# Substitutions in a minibinder against a GatB/YqeY domain

The target is a GatB/YqeY domain-containing protein, possibly represented here by a single domain.

Target sequence: MAILEQVQEDVKAAMKAGEKDRVGRLRMLVNALQQEAKEGSDDEVAALQRERKRRLDAAEALREGGREEAAAAEEAEAELIEGYLPAQLSDEELAELVAAAVEEAGASEAKDMGGVMKALMPKLGGRADGKRVSQAVREKLGS

Starting minibinder, 64 residues: SRRARMYREADSFFDDMAANGHVSDDEKRRIKVVFRQLAAANPDAENMPAELIRRAIVQVLRSA

Predicted starting complex, target first:
């Protein structure tokens, strides 16, 4: 897929530039994308979103454990991954999509959140992470 | 199986953390043990591996 090819080109460029840390970081992304392809899926965006979430969850755990520098490094890995994802929705764009999904689902209460998320997530195409989306939906239903 | 895949992916992630110096090799081994304990206690583990990864890390690092 196009993302795997792009990351591989960036590995090559980083090697030419002598950027050893960057090479290692990018190779982890290559591994994740190749593993997804081995499992028969070509959904590179989903694979990167999963990896990004793992990195952010690890960062939270590391910070809770007093490992601030390691937590920051994991957050930097998540930012690197985000650079290969589709352009993220602005808060305004997300709010518009949330409002439309709430209306389509006929939702008015927090208990309706599952139906809203089901209607909304396919339309996002990886342009907003699930936590951000769920917070936006909760805010809309609570207002 | 989905459970076997979950363990392989989690182990790879923990190996990566240790290789990058984010946890020690001893902490990595303990995290792997705790992760398996959490997954064994949770029939829905394959649907929430990132959460169980987080919990395993916190448990090990807090007990240090």
């Amino acid at each position: 897929m196009a993302i795997l090819e792009q990351v591989q080109e960036d590995v090559k460029a980083a090697m030419k530039a002598g950027e050893k840390d960057r090479v290692g970081r990018l190779r982890m992304l290559v591994n994740a994308l190749q593993q997804e392809a081995k499992e028969g899926s070509d959904d590179e965006v989903a694979a990167l979103q999963r990896e990004r979430k793992r990195r952010l969850d690890a960062a939270e755990a590391l910070r809770e454990g007093g490992r601030e520098e390691a937590a920051a490094a994991e957050e930097a890995e998540a930012e690197l991954i985000e650079g290969y994802l589709p352009a993220q929705l602005s808060d305004e764009e997300l709010a518009e999509l949330v409002a439309a999904a709430v209306e389509e689902a006929g939702a008015s209460e927090a208990k309706d959140m599952g139906g809203v998320m089901k209607a909304l997530m396919p339309k996002l195409g990886g342009r907003a992470d699930g936590k951000r989306v769920s917070q936006a939906v909760r805010e809309k239903l609570g207002s | 199986s989905r459970r076997a895949r979950m363990y392989r992916e989690a182990d790879s992630f923990f190996d990566d953390m240790a290789a990058n110096g984010h946890v020690s090799d001893d902490e990595k081994r303990r995290i792997k043990v705790v992760f398996r304990q959490l997954a064994a206690a949770n029939p829905d583990a394959e649907n929430m591996p990132a959460e169980l990864i987080r919990r395993a890390i916190v448990q090990v690092l807090r007990s240090a």

The site is mostly helical and takes in target M28 and residues between E51 and E77. Target A58, A61 and L62 offer nonpolar surface among acidic side chains (E51, D57, E64, E74, E77) and arginines (R54, R55 and, in a loop, R67).

All structures and binding effects here are computed predictions, plausible but unmeasured. Each design is built from and compared with the baseline, the best design so far. Residues belong to the binder unless marked as the target's.

## 1. N20R

N20R is predicted to leave stability about the same. In helix 1, N20 has no steady target contact. Arginine reaches target E77 to form a salt bridge but also approaches target R55, so attraction and repulsion may cancel. The start remains the baseline.

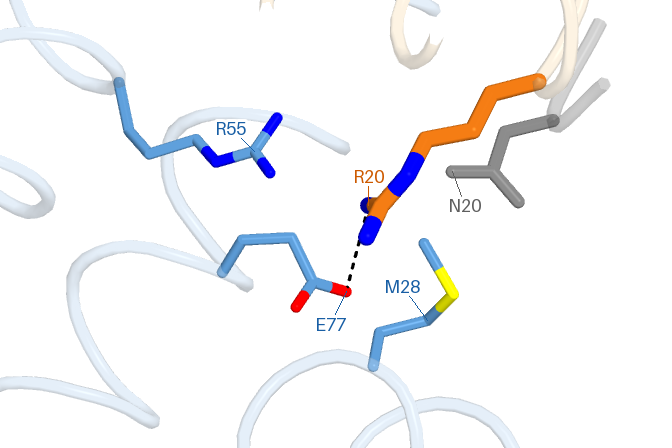
N20R, with the old side chain gray, the new one orange, and target M28, R55 and E77 blue. Dashes in these pictures mark polar contacts in a single prediction; the text counts only contacts that most of the models share.

## 2. M17H

With M17H, the design is less likely to bind, by the model. M17, in helix 1, rests against target L62, and a polar ring may suit that nonpolar neighbor poorly. The variant cannot be placed reliably, so its contacts are unknown. M17 stays.

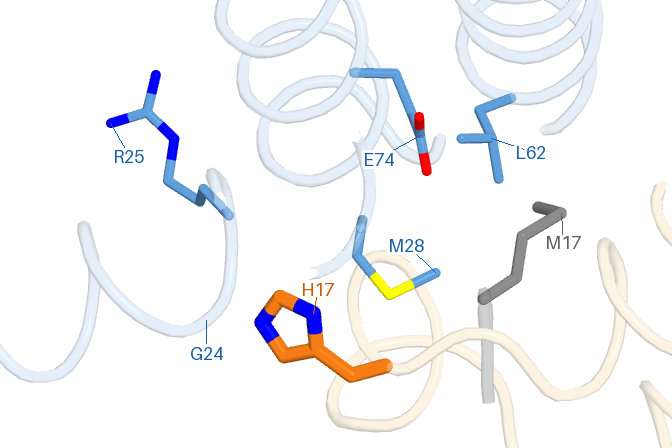
M17H overlaid on the baseline pose, with target M28, L62 and E74.

## 3. R5K/M17L/N20R

R5K/M17L/N20R is predicted to stabilize the complex and becomes the baseline. All three lie in helix 1. K5 gives up a salt bridge to target E36 and packing against target E39, but escapes the like charge of target R50. L17 only grazes target A58 and L62. R20 now lies along target M28 and R55 and pairs with target E74, while loop residue H22 gains contact with target L62.

Since N20R alone changes little, the substitutions may cooperate, but none can be credited separately.

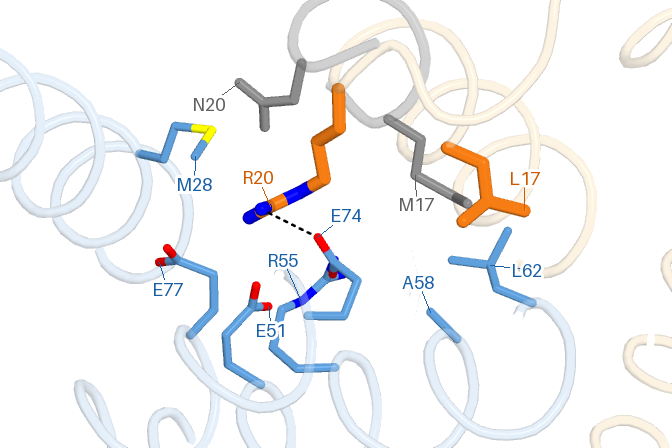
N20R and M17L, with target M28, R55, A58, L62 and E74.

## 4. E27Q/R54I/L61E

By the model, E27Q/R54I/L61E is far less likely to bind. Q27, in helix 2, loses the salt bridge to target R67, and I54, in helix 3, loses the one to target E64. E61 pairs with target R67 but drops leucine's packing against target G65. The new ion pair apparently cannot repay the combined losses, and the baseline holds.

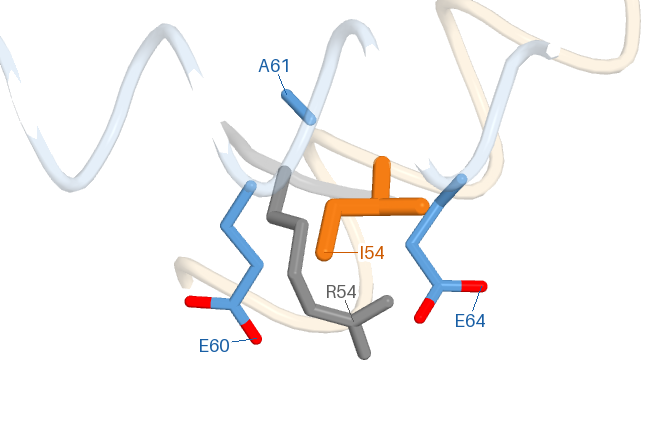
R54I beside target E60, A61 and E64.

## 5. F13R/R20K/V58H

F13R/R20K/V58H is predicted to destabilize the complex and is not kept. In helix 1, F13 covers target R54, D57 and A58, whereas R13 meets only the like-charged target R54. H58, in helix 3, loses valine's contact with target A61. K20 still pairs with target E74 and adds target E77, so repulsion and lost packing at the other positions are plausible causes, though neither is isolated.

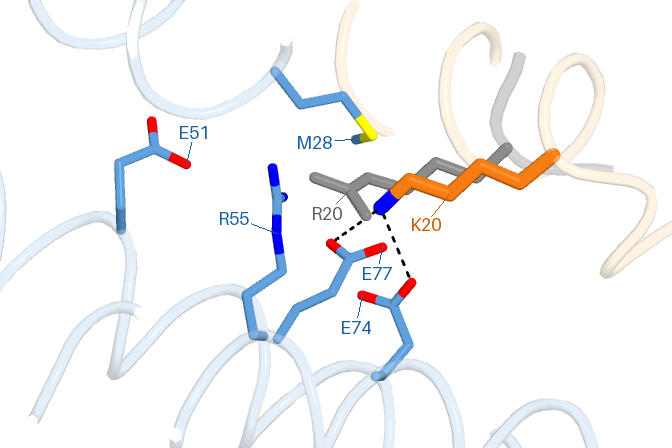
R20K among target M28, R55, E74 and E77.

## 6. D16N/R20V/E27D

D16N/R20V/E27D brings a large predicted destabilization and is dropped. Helix 1 loses the salt bridges from D16 to target R55 and from R20 to target E74. N16 touches target M28 instead, and V20 finds no steady partner. The shorter D27 still reaches target R67, which suggests that the damage lies in helix 1.

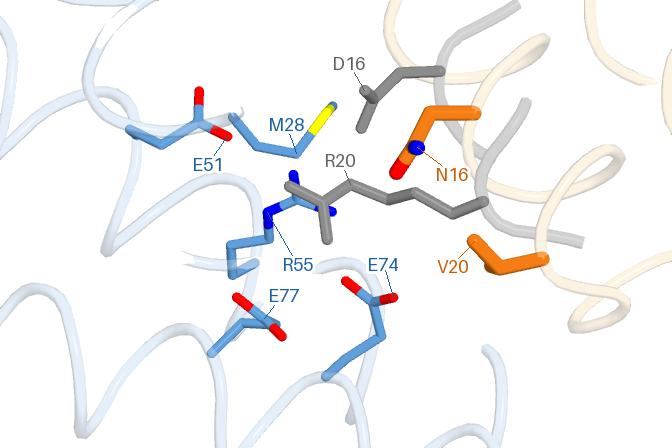
R20V and D16N, with target M28, R55 and E74.

## 7. R20V

R20V alone makes the design far less likely to bind, by the model. Valine only brushes target E74 and loses the packing against target M28 and R55. On this baseline, the position seems to need reach and a positive tip, although asparagine does about as well as arginine in the starting sequence. R20 stays.

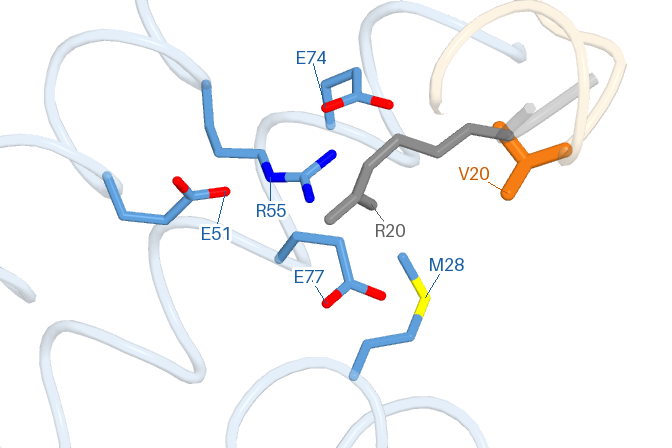
R20V near target M28, R55 and E74.

## 8. R62E

Predicted stability hardly moves with R62E. Near the end of helix 3, either side chain only skims target E64 and G65, probably too loosely for the charge reversal to matter. The baseline is unchanged.

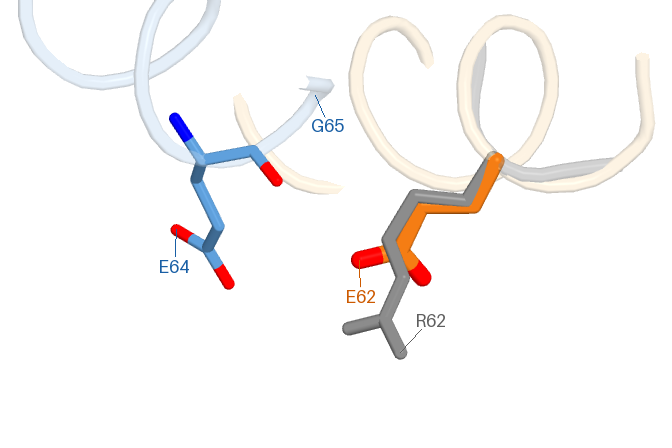
R62E next to target E64 and G65.

## 9. F13L/L17M/L61A

F13L/L17M/L61A is about as likely to bind as the baseline, by the model, and is not adopted. L13 makes lighter contact than phenylalanine, but M17 settles against target A58 and L62, and A61 still meets target G65 and R67. Packing gains may offset the losses. R20 also trades its salt bridge with target E74 for contact with target E77, so that particular pairing appears dispensable here.

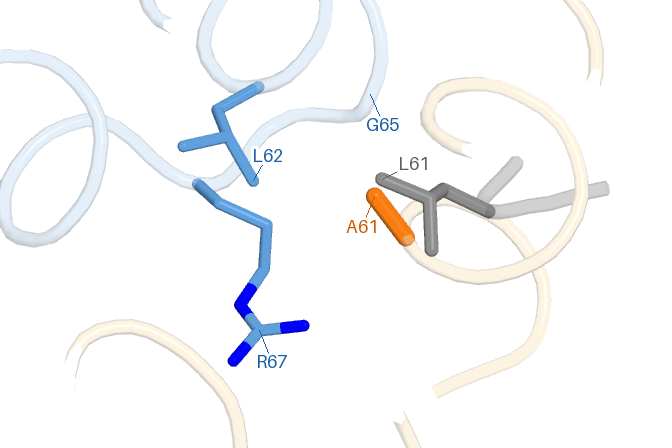
L61A with target L62, G65 and R67.

## 10. R20D

R20D is predicted to destabilize the complex greatly. Aspartate loses arginine's packing and puts a negative charge near target E74, and the bridge from D16 to target R55 also disappears. Repulsion probably compounds the loss of reach, and R20 is retained.

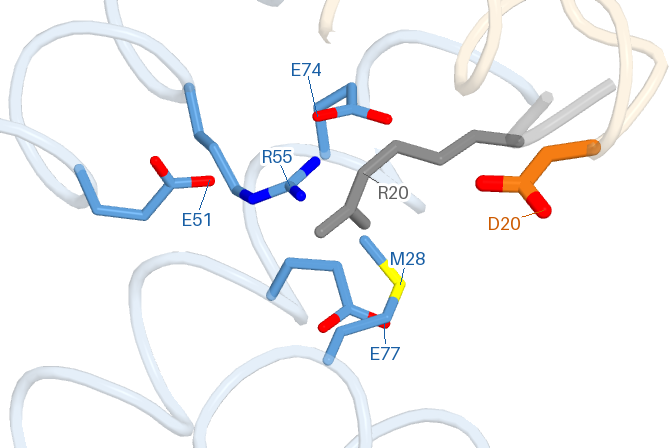
R20D among target E51, R55, E74 and E77.

## 11. I53R

With I53R, the design is more likely to bind, by the model, and becomes the baseline. I53, in helix 3, has no steady contact in the preceding baseline. R53 lightly touches target D57, and R20 gains a salt bridge to target E51. A better charge match may contribute, though so faint a direct contact explains the result only partly.

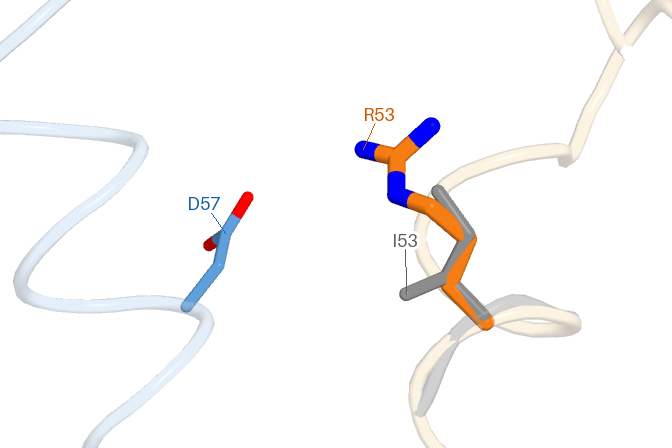
I53R beside target D57.

## 12. D16F

D16F is predicted neither to stabilize nor to destabilize the complex appreciably. The ring lies against target R54 and R55, replacing aspartate's salt bridge to the latter, while R20 loses its pairing with target E51. New packing may roughly repay the lost ion pairs. D16 stays.

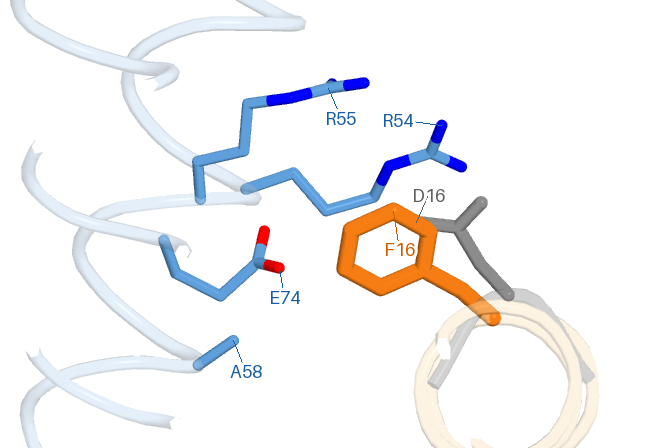
D16F with target R54, R55, A58 and E74.

## 13. R62K

R62K leaves the modelled likelihood of binding about level. Arginine's hydrogen bond to the backbone of target E64 gives way to glancing contact with target E64 and G65. That bond seems to contribute little, and the baseline stands.

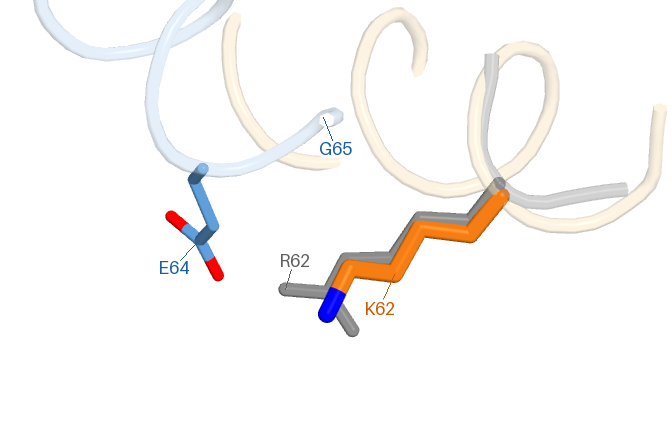
R62K near target E64 and G65.

## 14. E27F/R54L/L61F

A large destabilization is predicted for E27F/R54L/L61F, which is set aside. It removes the charges that pair with target R67 and E64 and adds bulk where L61 meets target G65. Either change could hurt, but no dependable pose emerges to show how.

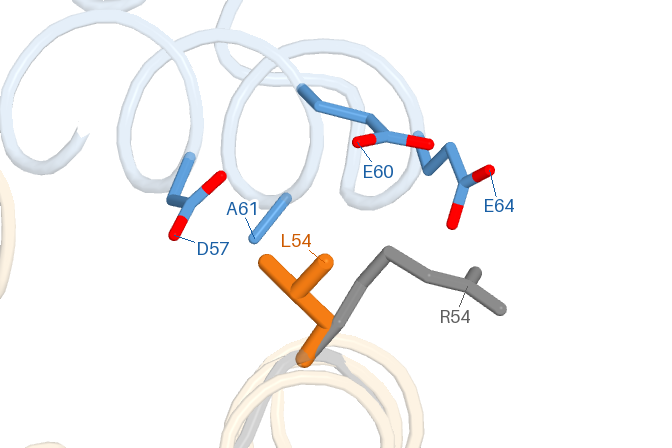
R54L overlaid on the baseline pose, with target D57, E60, A61 and E64.

## 15. L17K/R20M/R54P

L17K/R20M/R54P is far less likely to bind, by the model. Its placement is uncertain, so any explanation rests on chemistry. K17 could bring charge near target L62, M20 cannot form arginine's salt bridges, and P54 removes the partner of target E64 and may distort helix 3. None is carried forward.

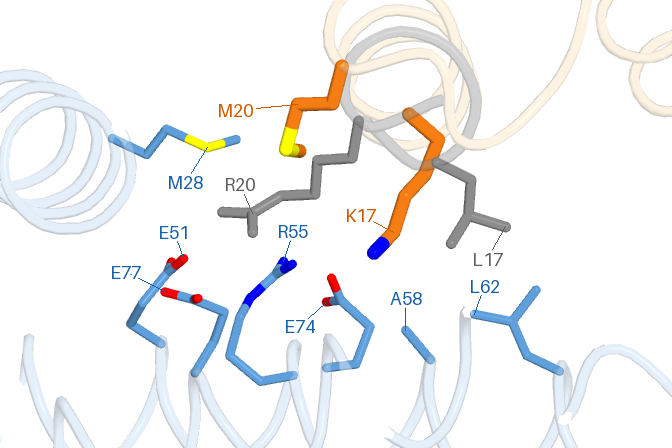
R20M and L17K overlaid on the baseline pose, with target M28, E51, L62 and E74.

## 16. K5R/D25E/M48I

K5R/D25E/M48I has little effect on predicted stability. These positions, in helix 1, helix 2 and a loop respectively, make no lasting target contact before or after, which probably explains their tolerance. The baseline is kept.

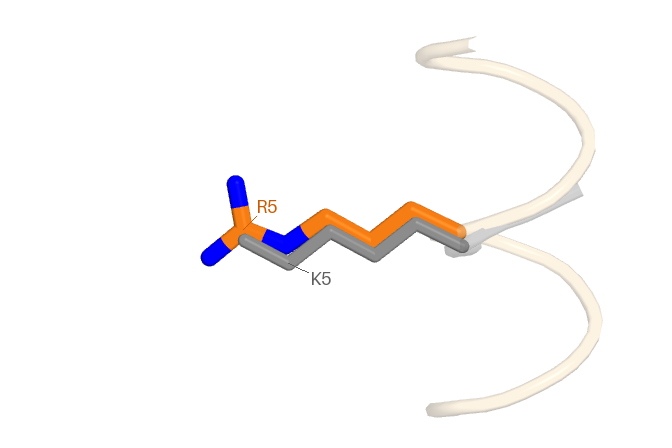
K5R, with no target residue close enough to draw.

## 17. D16W/R20Q/V58F

D16W/R20Q/V58F is predicted to destabilize the complex sharply and is not kept. W16 spreads over target R54, R55, A58 and E74, but the salt bridges of D16 and R20 are gone, and Q20 makes only faint contacts. F58 loses target A61, and binder R54 no longer pairs with target E64. Added aromatic surface apparently cannot cover these losses.

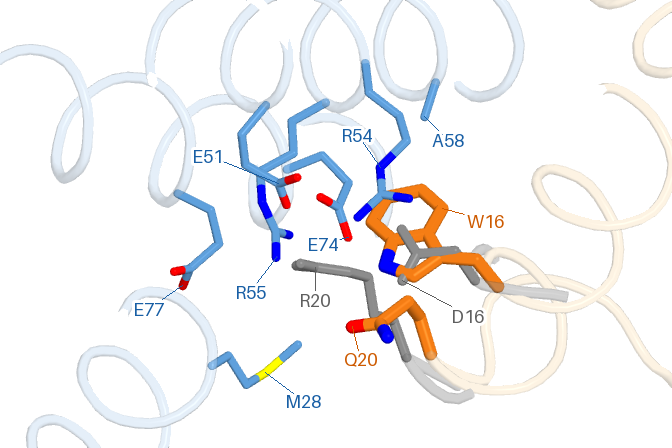
R20Q and D16W, with target M28, R54, R55, A58 and E74.

## The best design and what the target favors

Design 11 ranks best overall. It carries R5K/M17L/N20R/I53R, has a confidently predicted interface and, by the model, is far more likely to bind than the start.

Final sequence: SRRAKMYREADSFFDDLAARGHVSDDEKRRIKVVFRQLAAANPDAENMPAELRRRAIVQVLRSA

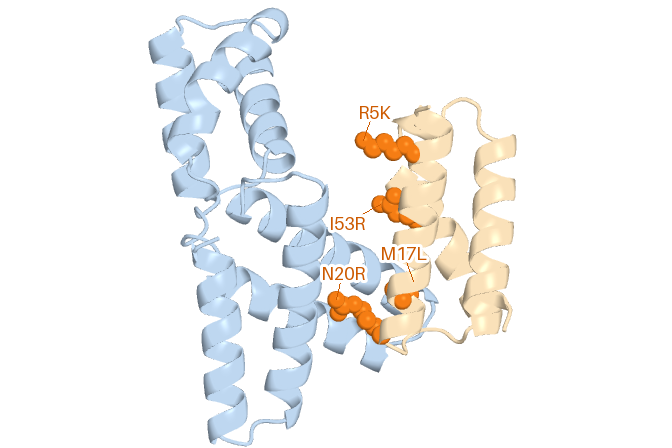
The final complex, with the target pale blue, the binder pale orange and side chains that differ from the start as orange spheres.

The predictions favor nonpolar packing bordered by complementary charges. The clearest preference in this background is a long, positive side chain at position 20, where arginine lies along target M28 and R55 and reaches target E51 and E74. Arginine is also favored over isoleucine at 53, near target D57.

F13, I57, V58 and L61 supply the packing along the target helix and its adjoining loop, with leucine or methionine acceptable at 17. H22 hydrogen-bonds to target R67 and E74, though no substitution tests it. An acid at 27 facing target R67 and arginine at 54 facing target E64 appear worth keeping, on evidence from combined substitutions only. Position 16 accepts aspartate or phenylalanine, and 62 tolerates either charge.

The predictions argue against valine or aspartate at 20 and histidine at 17. Less directly, they disfavor a positive charge at 13, bulky rings at 58, proline within helix 3, and removing several salt bridges at once.